# Antibody Fv variants against 3'-phosphatase 5'-polynucleotide kinase

The target was 3'-phosphatase 5'-polynucleotide kinase: MSSFTRRLPPRLHQVSRDKEHSGGRVNYYLAKVEHPRREDQPPYQAECEDIISALGMTFDEGCAFKAIWRSASARTFGGGKAGHDPVYDAQKVQHYGRQMEHVARHKVLSPLEKACTLGTGE

Starting Fv, numbered sequentially along each chain: VH: QVQLVQSGAEVKKPGASVKVSCKASGYIFDSDKIHWVRQAPGQGLEWMGWINLIIGKTNYAQKVQGRVTMTADTSTSTAYMDLRSLRSDDTAVYYCARNYGIFHMAVWGQGTTVTVSS VL: DIVMTQTPLSLSVTPGQPASISCKSSQSLEDFFGDDQLYWYLQKPGQPPQLLIYEADDLRSGVPDRFSGSGSGTDFTLKISRVEAEDVGIYYCMQVQGGRYTFGQGTKVEIK

Predicted complex (target, then binder):
């Protein structure tokens, strides 16, 4: 029967069966963009790390982004990090989202940022 | 490019203090921890602590607790490490390092040699 | 504090041959989310350390594929499938737990 079902990627909780192949570049942080929206952009390989760097993401933003990326990659292409439950990725997004909210509410503004604030009540 | 440039070498006597600076450039100063790590001659790396630039919190390694103060000046993008009551075993190269994106201690300064001798 | 122990402390390798470095922690490095907070750095002669591997087995972009990390919990391994001259230096594992950081003693890798 397993030969007739769509082959699902190994689940994270099955780590004990496949754990020792960790190493090298990890495919679940790569995504092939087959149909770029820009008309003259050929297909390209996106790396999660490159996007984090290009946008200058904060640690909290990057961690949340990486968790979303890894979760989506594991669901779509299979694999994923040995021993990880998708619930953990969701919990990471929630955790780092709360950290981002905390920073937004308590960030110490630079003199320039304070000067650019319009003075509306917030 | 993200870069950390540290102040120059220091020679100090026991009992003195030293303040090492670490100037950041690029997009990095406003959101991540700046760590201080030292390396005595012929020895391994020793984490001393960090300052969280967003909220101003610090966390110091037990070995230097009470003798170190880590600060930052966001207007000049500079972090500082002040180590007091110097002893000869504080002789080391002192590095600043920062997180970058999701990576702990991914960008390092060039190091500052501090020599403590009588 | 967590104790990080590397073995061997020194390793002399014929070019093109594999190298393996062990790192053991006094406590599990698995965080609340199931990730092992174990990092590998290389310090080349006269240079500050550079990050190679994060979260035990994730290779940083730009690091050659001959490097790999493995392990979980308290036992971790860095492997170099074919050692090259540019791989010479001191390798450190590092742990992060409770906002506190600890390096292993370092493993010096040389070409013989």
């Amino acid at each position: 029967m397993s030969s007739f079902t769509r082959r699902l990627p190994p689940r994270l909780h099955q780590v004990s069966r496949d754990k020792e192949h960790s190493g090298g570049r990890v495919n679940y942080y790569l995504a092939k963009v087959e149909h770029p929206r820009r008309e003259d952009q050929p297909p390209y390989q996106a790396e999660c790390e490159d996007i984090i760097s290009a946008l200058g993401m904060t640690f909290d933003e990057g961690c949340a982004f990486k968790a979303i990326w890894r979760s989506a990659s594991a669901r779509t292409f299979g694999g994923g990090k040995a021993g990880h439950d998708p619930v953990y990725d969701a919990q990471k997004v929630q955790h780092y989202g709360r950290q981002m909210e905390h920073v937004a509410r308590h960030k110490v503004l630079s003199p320039l940022e304070k000067a650019c604030t319009l003075g509306t009540g917030e | 490019q993200v870069q950390l440039v540290q102040s120059g070498a220091e020679v100090k006597k026991p009992g003195a203090s030293v303040k090492v600076s670490c100037k950041a450039s690029g997009y990095i100063f406003d959101s991540d921890k700046i760590h201080w790590v030292r390396q005595a001659p012929g020895q391994g790396l020793e984490w001393m602590g960090w300052i969280n630039l967003i909220i101003g919190k610090t966390n110091y390694a037990q070995k230097v607790q009470g003798r170190v103060t880590m600060t930052a000046d966001t207007s000049t993008s500079t972090a500082y490490m002040d180590l007091r009551s110097l002893r000869s075993d504080d002789t080391a190269v002192y590095y600043c390092a920062r997180n970058y994106g999701i990576f702990h201690m991914a960008v390092w300064g060039q190091g500052t040699t501090v020599t403590v001798s009588s | 504090d967590i104790v990080m122990t590397q073995t061997p402390l020194s390793l002399s390798v014929t070019p093109g041959q594999p190298a393996s470095i062990s790192c053991k922690s006094s406590q599990s490095l698995e965080d609340f989310f199931g990730d092992d907070q174990l990092y590998w750095y290389l310090q080349k002669p006269g240079q500050p350390p550079q990050l190679l591997i994060y979260e035990a087995d994730d290779l940083r972009s730009g690091v050659p594929d001959r490097f790999s990390g493995s392990g979980s919990g308290t036992d971790f391994t860095l492997k170099i499938s074919r050692v090259e001259a540019e791989d010479v230096g001191i390798y450190y594992c590092m742990q992060v737990q409770g906002g506190r950081y600890t390096f292993g003693q370092g493993t010096k890798v040389e070409i013989k």

All structures and binding outcomes were computational predictions, and none was measured.

## 1. Heavy S31N

Heavy Ser31 in CDR-H1 had no stable contact with the target. Mutating it to asparagine left predicted affinity essentially unchanged. The longer side chain rested against target Thr58, apparently adding little, and the starting design remained the parent.

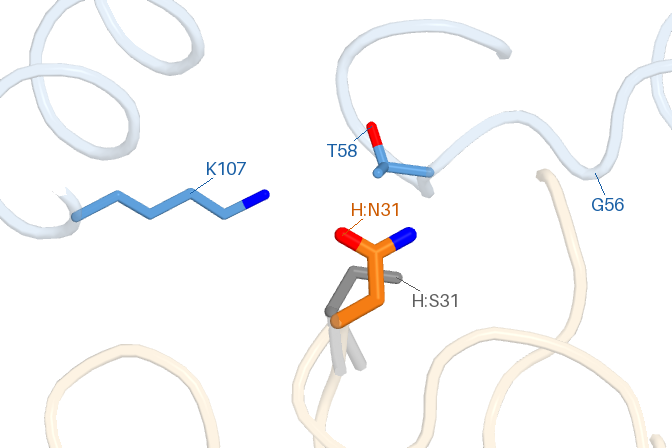
Heavy S31N near target Thr58 and Lys107, with the old binder overlaid on the new pose (old side chain gray, new orange, target residues blue). Dashes in these pictures mark polar contacts in a single prediction; the description keeps to bonds found in a majority of the models.

## 2. Heavy I54V and light L59Q

Heavy Ile54 in CDR-H2 lay against target Val103, and light Leu59 in CDR-L2 against target Gly24. Together the mutations were computed to be neutral and were not kept. Valine still touched target Val103, while glutamine hydrogen-bonded to target Arg25. The pose shifted, and heavy Tyr100 bonded to the backbone of target Ser53 instead of its side chain, suggesting an exchange of comparable contacts.

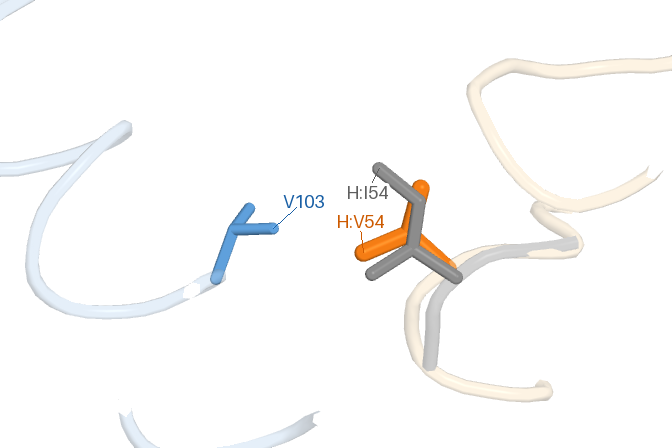
Heavy I54V beside target Val103, with the old binder overlaid on the new pose.

## 3. Heavy I55L and heavy F103I

Heavy Ile55 in CDR-H2 lacked a consistent partner, whereas heavy Phe103 in CDR-H3 packed against target Glu49. The variant roughly matched the parent in predicted affinity and was set aside. Leucine reached target His102 and His106, and light Asp58 gained a salt bridge to target Lys66, but heavy Ile103 only grazed target Glu49. Gains and losses may have cancelled.

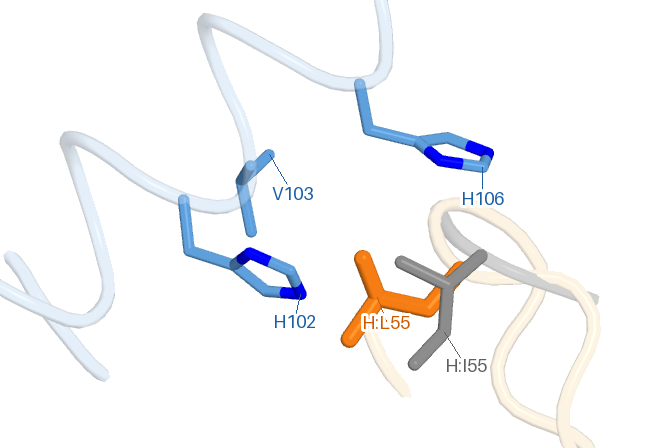
Heavy I55L with target His102, Val103 and His106.

## 4. Light D35R

Light Asp35 in CDR-L1 formed salt bridges with target Arg70 and Lys92. With arginine there, predicted affinity was far lower, and the parent was retained. The variant could not be placed reliably on the target, so its contacts were unknown. The charge reversal probably replaced attraction to this basic patch with repulsion.

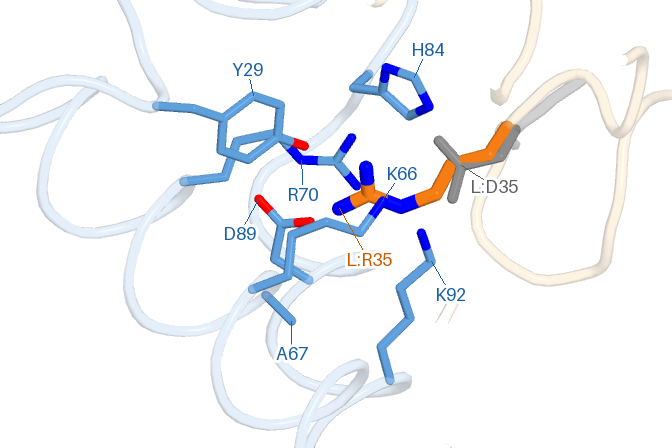
Light D35R overlaid on the parent's pose, near target Arg70, His84 and Lys92.

## 5. Heavy I54D and light F32E

Heavy Ile54 contacted target Val103, while light Phe32 in CDR-L1 only brushed target Tyr88 and Gln91. The pair was computed to be favorable, and this variant became the parent. Heavy Asp54 stayed against target Val103 and added a salt bridge to target Lys107. Light Glu32 made marginal contact with target Tyr88, and light Glu55 gained a salt bridge to target Lys92. Better charge pairing was a plausible cause, although neither mutation was tested alone.

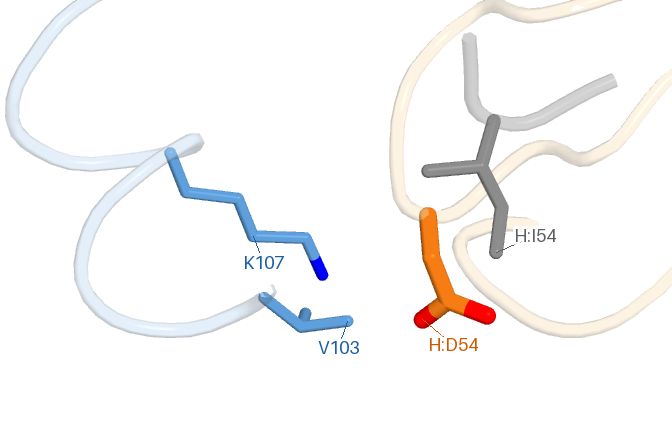
Heavy I54D with target Val103 and Lys107.

## 6. Light S61N

In the parent, light Ser61 in CDR-L2 made a backbone hydrogen bond to target Glu49. Asparagine made no appreciable difference to predicted affinity and was not adopted. It preserved that bond, packed against the same glutamate and hydrogen-bonded to target Arg25, Glu47 and Asp50. The added bonds may only have repaid the cost of removing water from these polar groups.

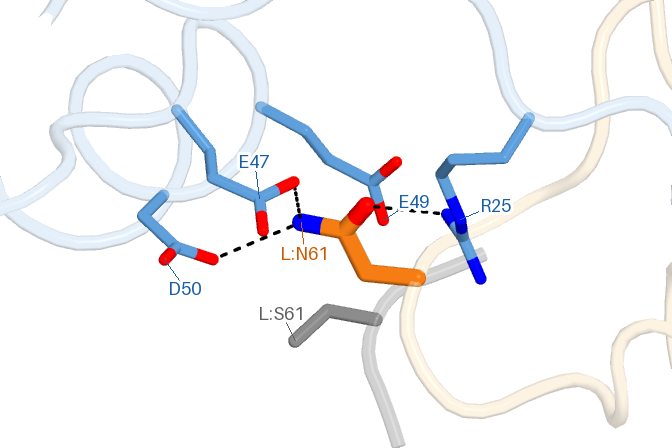
Light S61N among target Arg25, Glu47, Glu49 and Asp50.

## 7. Light D58Q

Light Asp58 in CDR-L2 had a hydrogen bond to target Tyr28 and a salt bridge to target Lys81. Predicted affinity held steady with glutamine, and the parent stood. In a shifted pose, glutamine lay against target Tyr29 and bonded to target Lys66, while light Tyr54 bonded to target Glu49. These contacts may have offset the losses, which included the heavy Tyr100 bond to target Ser53 and the light Asp57 bridge to target Lys81.

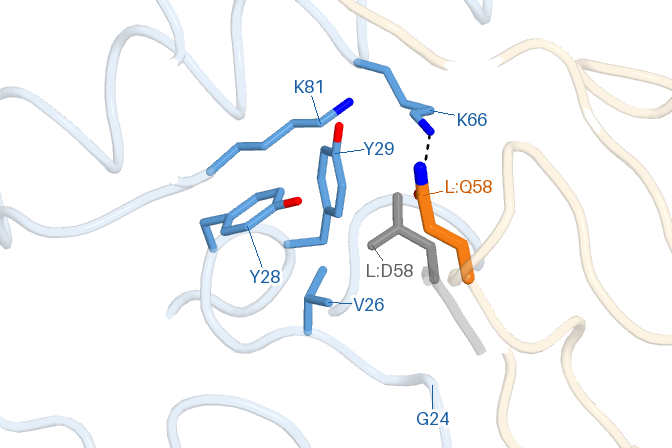
Light D58Q with target Tyr28, Tyr29, Lys66 and Lys81.

## 8. Light D58K

The same aspartate, partner of target Tyr28 and Lys81, was changed to lysine. This mutation was computed to be unfavorable and was dropped. Lysine found no lasting partner, the pose moved, and the heavy Tyr100 bond and light Asp57 bridge were again lost. Since glutamine had been tolerated, the likely problem was a positive charge near target Lys81 with no compensating contacts.

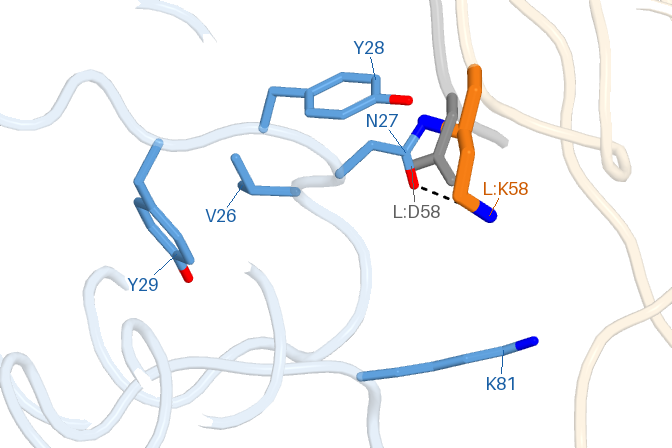
Light D58K with target Tyr28, Tyr29 and Lys81.

## 9. Heavy I102A

Heavy Ile102 in CDR-H3 sat against the helical target residues Ile52, Gly62, Cys63 and Lys66. Predicted affinity was higher with alanine, which was carried into the new parent. Of those contacts, only target Ile52 was lost. Heavy Asp32 now met target Phe59 and light Arg60 formed a salt bridge with target Glu49, although heavy Asp54 approached the like-charged target Asp60. The smaller side chain may have let the surrounding loops seat better.

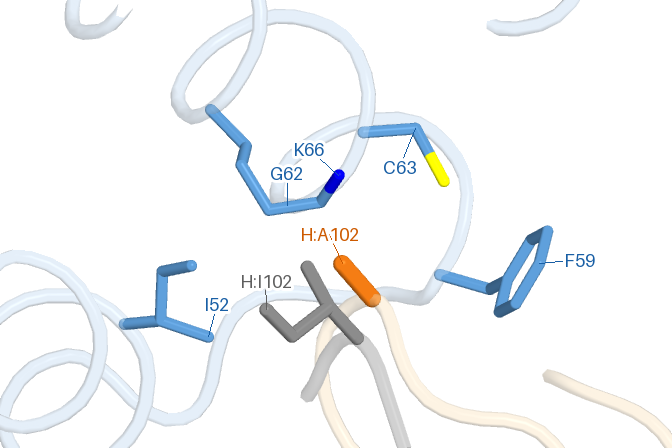
Heavy I102A with target Ile52, Gly62, Cys63 and Lys66.

## 10. Heavy G56D and heavy A102F

Heavy Gly56 in CDR-H2 skimmed target Thr117 and Leu118, and heavy Ala102 contacted target Gly62, Cys63 and Lys66. The double mutation lowered predicted affinity and was discarded. Heavy Asp56 hydrogen-bonded to target His106, and phenylalanine additionally reached target Ile52. As the pose shifted, heavy Asp54 regained its bridge to target Lys107, but light Glu30 lost one to target Arg11. The bulky ring may have disturbed the fit, though its effect could not be separated from that of G56D.

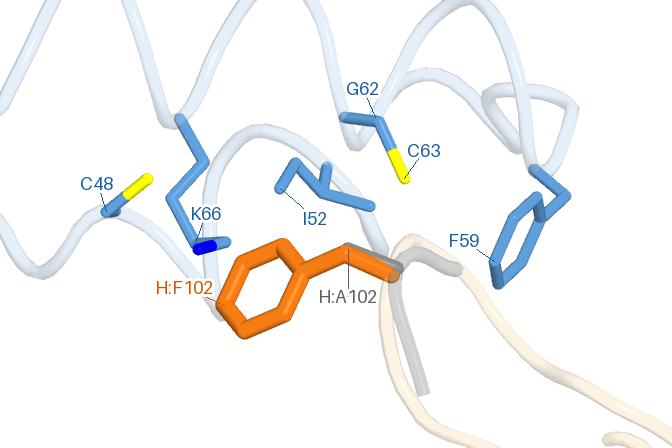
Heavy A102F with target Ile52, Gly62, Cys63 and Lys66.

## 11. Heavy I55L

In this parent, heavy Ile55 touched target His106. Leucine, now tested alone, was computed to be neutral and was not retained. It contacted target His102 as well, but the pose moved and light Glu30 parted from target Arg11, possibly erasing any benefit.

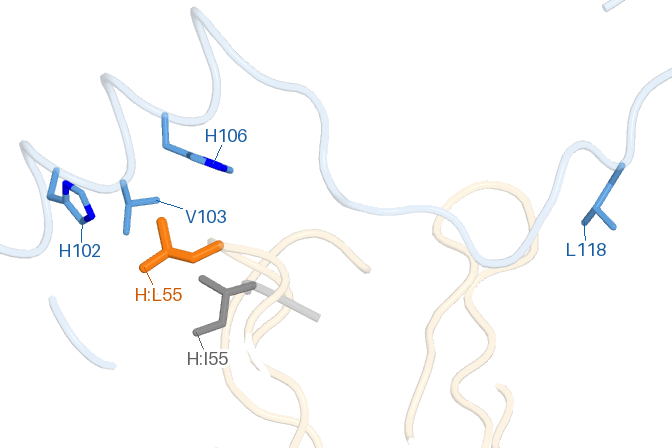
Heavy I55L with target His102, Val103, His106 and Leu118.

## 12. Heavy A102V

Valine replaced heavy Ala102, which rested on target Gly62, Cys63 and Lys66. Predicted affinity was lower, so alanine stayed. Valine touched the same residues, but heavy Asp32 left target Phe59 and light Glu30 lost its bridge to target Arg11. Heavy Asp54 also moved away from target Asp60. Even a small branched side chain seemed to hinder close seating.

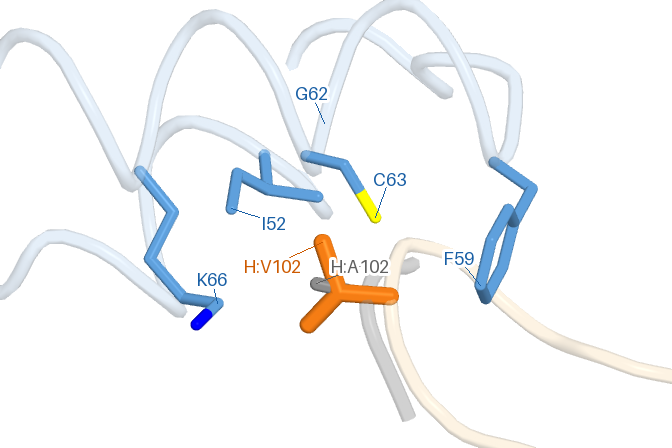
Heavy A102V with target Phe59, Gly62, Cys63 and Lys66.

## 13. Heavy S31N

Heavy Ser31 now made glancing contact with target Thr58 and Lys107. Asparagine again gave about the same predicted affinity, leaving the parent in place. It packed against target Thr58 in a shifted pose, a gain perhaps balanced by loss of the light Glu30 bridge to target Arg11.

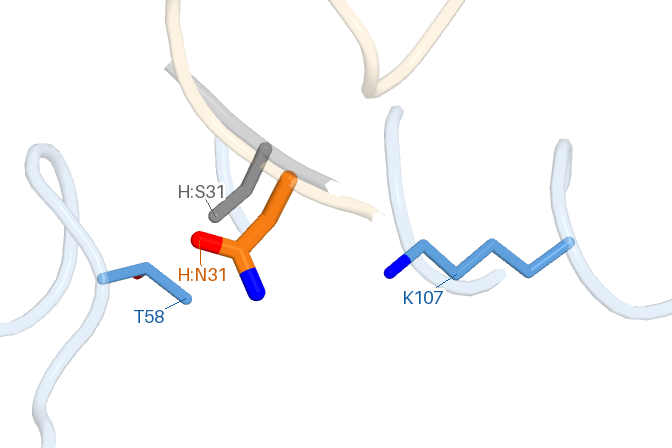
Heavy S31N with target Thr58 and Lys107.

## 14. Heavy A102L

Heavy Ala102, in contact with target Gly62, Cys63 and Lys66, was mutated to leucine. The change was computed to be unfavorable and was not kept. Leucine reached target Ile52 but lost target Cys63. Light Asp58 gained a bridge to target Lys66 while losing its bond to target Tyr28, and light Glu55 lost its backbone bond and bridge to target Lys81. As with the other side chains larger than alanine, bulk here appeared to cost contacts elsewhere.

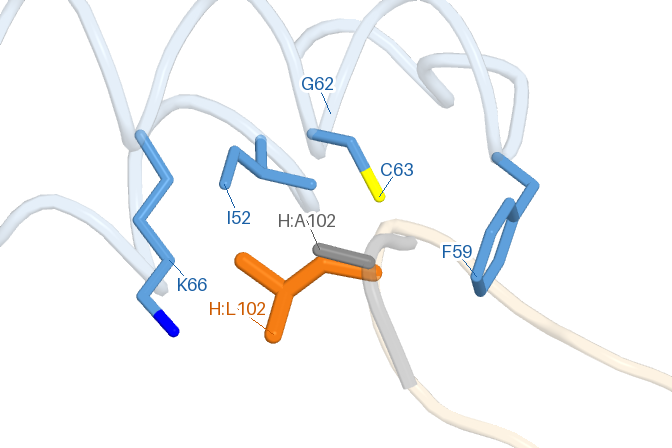
Heavy A102L with target Ile52, Gly62, Cys63 and Lys66.

## Final design and target preferences

Variant 9 was the best overall. It carried heavy I54D, heavy I102A and light F32E, and its predicted affinity was far higher than that of the starting design, with a confidently modelled interface.

Final sequence: VH: QVQLVQSGAEVKKPGASVKVSCKASGYIFDSDKIHWVRQAPGQGLEWMGWINLDIGKTNYAQKVQGRVTMTADTSTSTAYMDLRSLRSDDTAVYYCARNYGAFHMAVWGQGTTVTVSS VL: DIVMTQTPLSLSVTPGQPASISCKSSQSLEDEFGDDQLYWYLQKPGQPPQLLIYEADDLRSGVPDRFSGSGSGTDFTLKISRVEAEDVGIYYCMQVQGGRYTFGQGTKVEIK

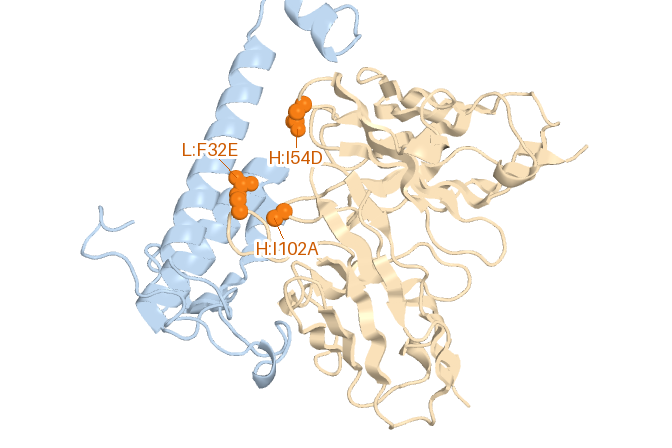
The whole final complex, with the target pale blue, the binder pale orange and side chains that differ from the start as orange spheres.

The predictions favored acidic light-chain loops facing the target's basic residues. Light Asp35 paired with target Arg70 and Lys92, while light Glu55, Asp57 and Asp58 gathered around target Lys81. Light Glu30 and Asp36 reached target Arg11 and Arg17, respectively. Acids at heavy 54 and light 32 were favored as a pair, although in the final model target Lys107 was bridged by heavy Asp30.

At heavy 102, the predictions favored a small side chain against the target helix bearing Gly62 and Cys63, with alanine preferred to valine, isoleucine and leucine. Ring side chains supplied other contacts: heavy Tyr100 with target Ser53, heavy His104 with target Phe59, and light Phe33 with target Gln91, Lys92 and His95. None of these was mutated, so their importance was inferred only from the models.

The changes to avoid, by these predictions, were positive charge at light 35 or 58 and bulk at heavy 102. Extra contacts at heavy 31, heavy 55 and light 61 brought no computed gain, suggesting that complementary charge and an uncrowded fit mattered more than added contact.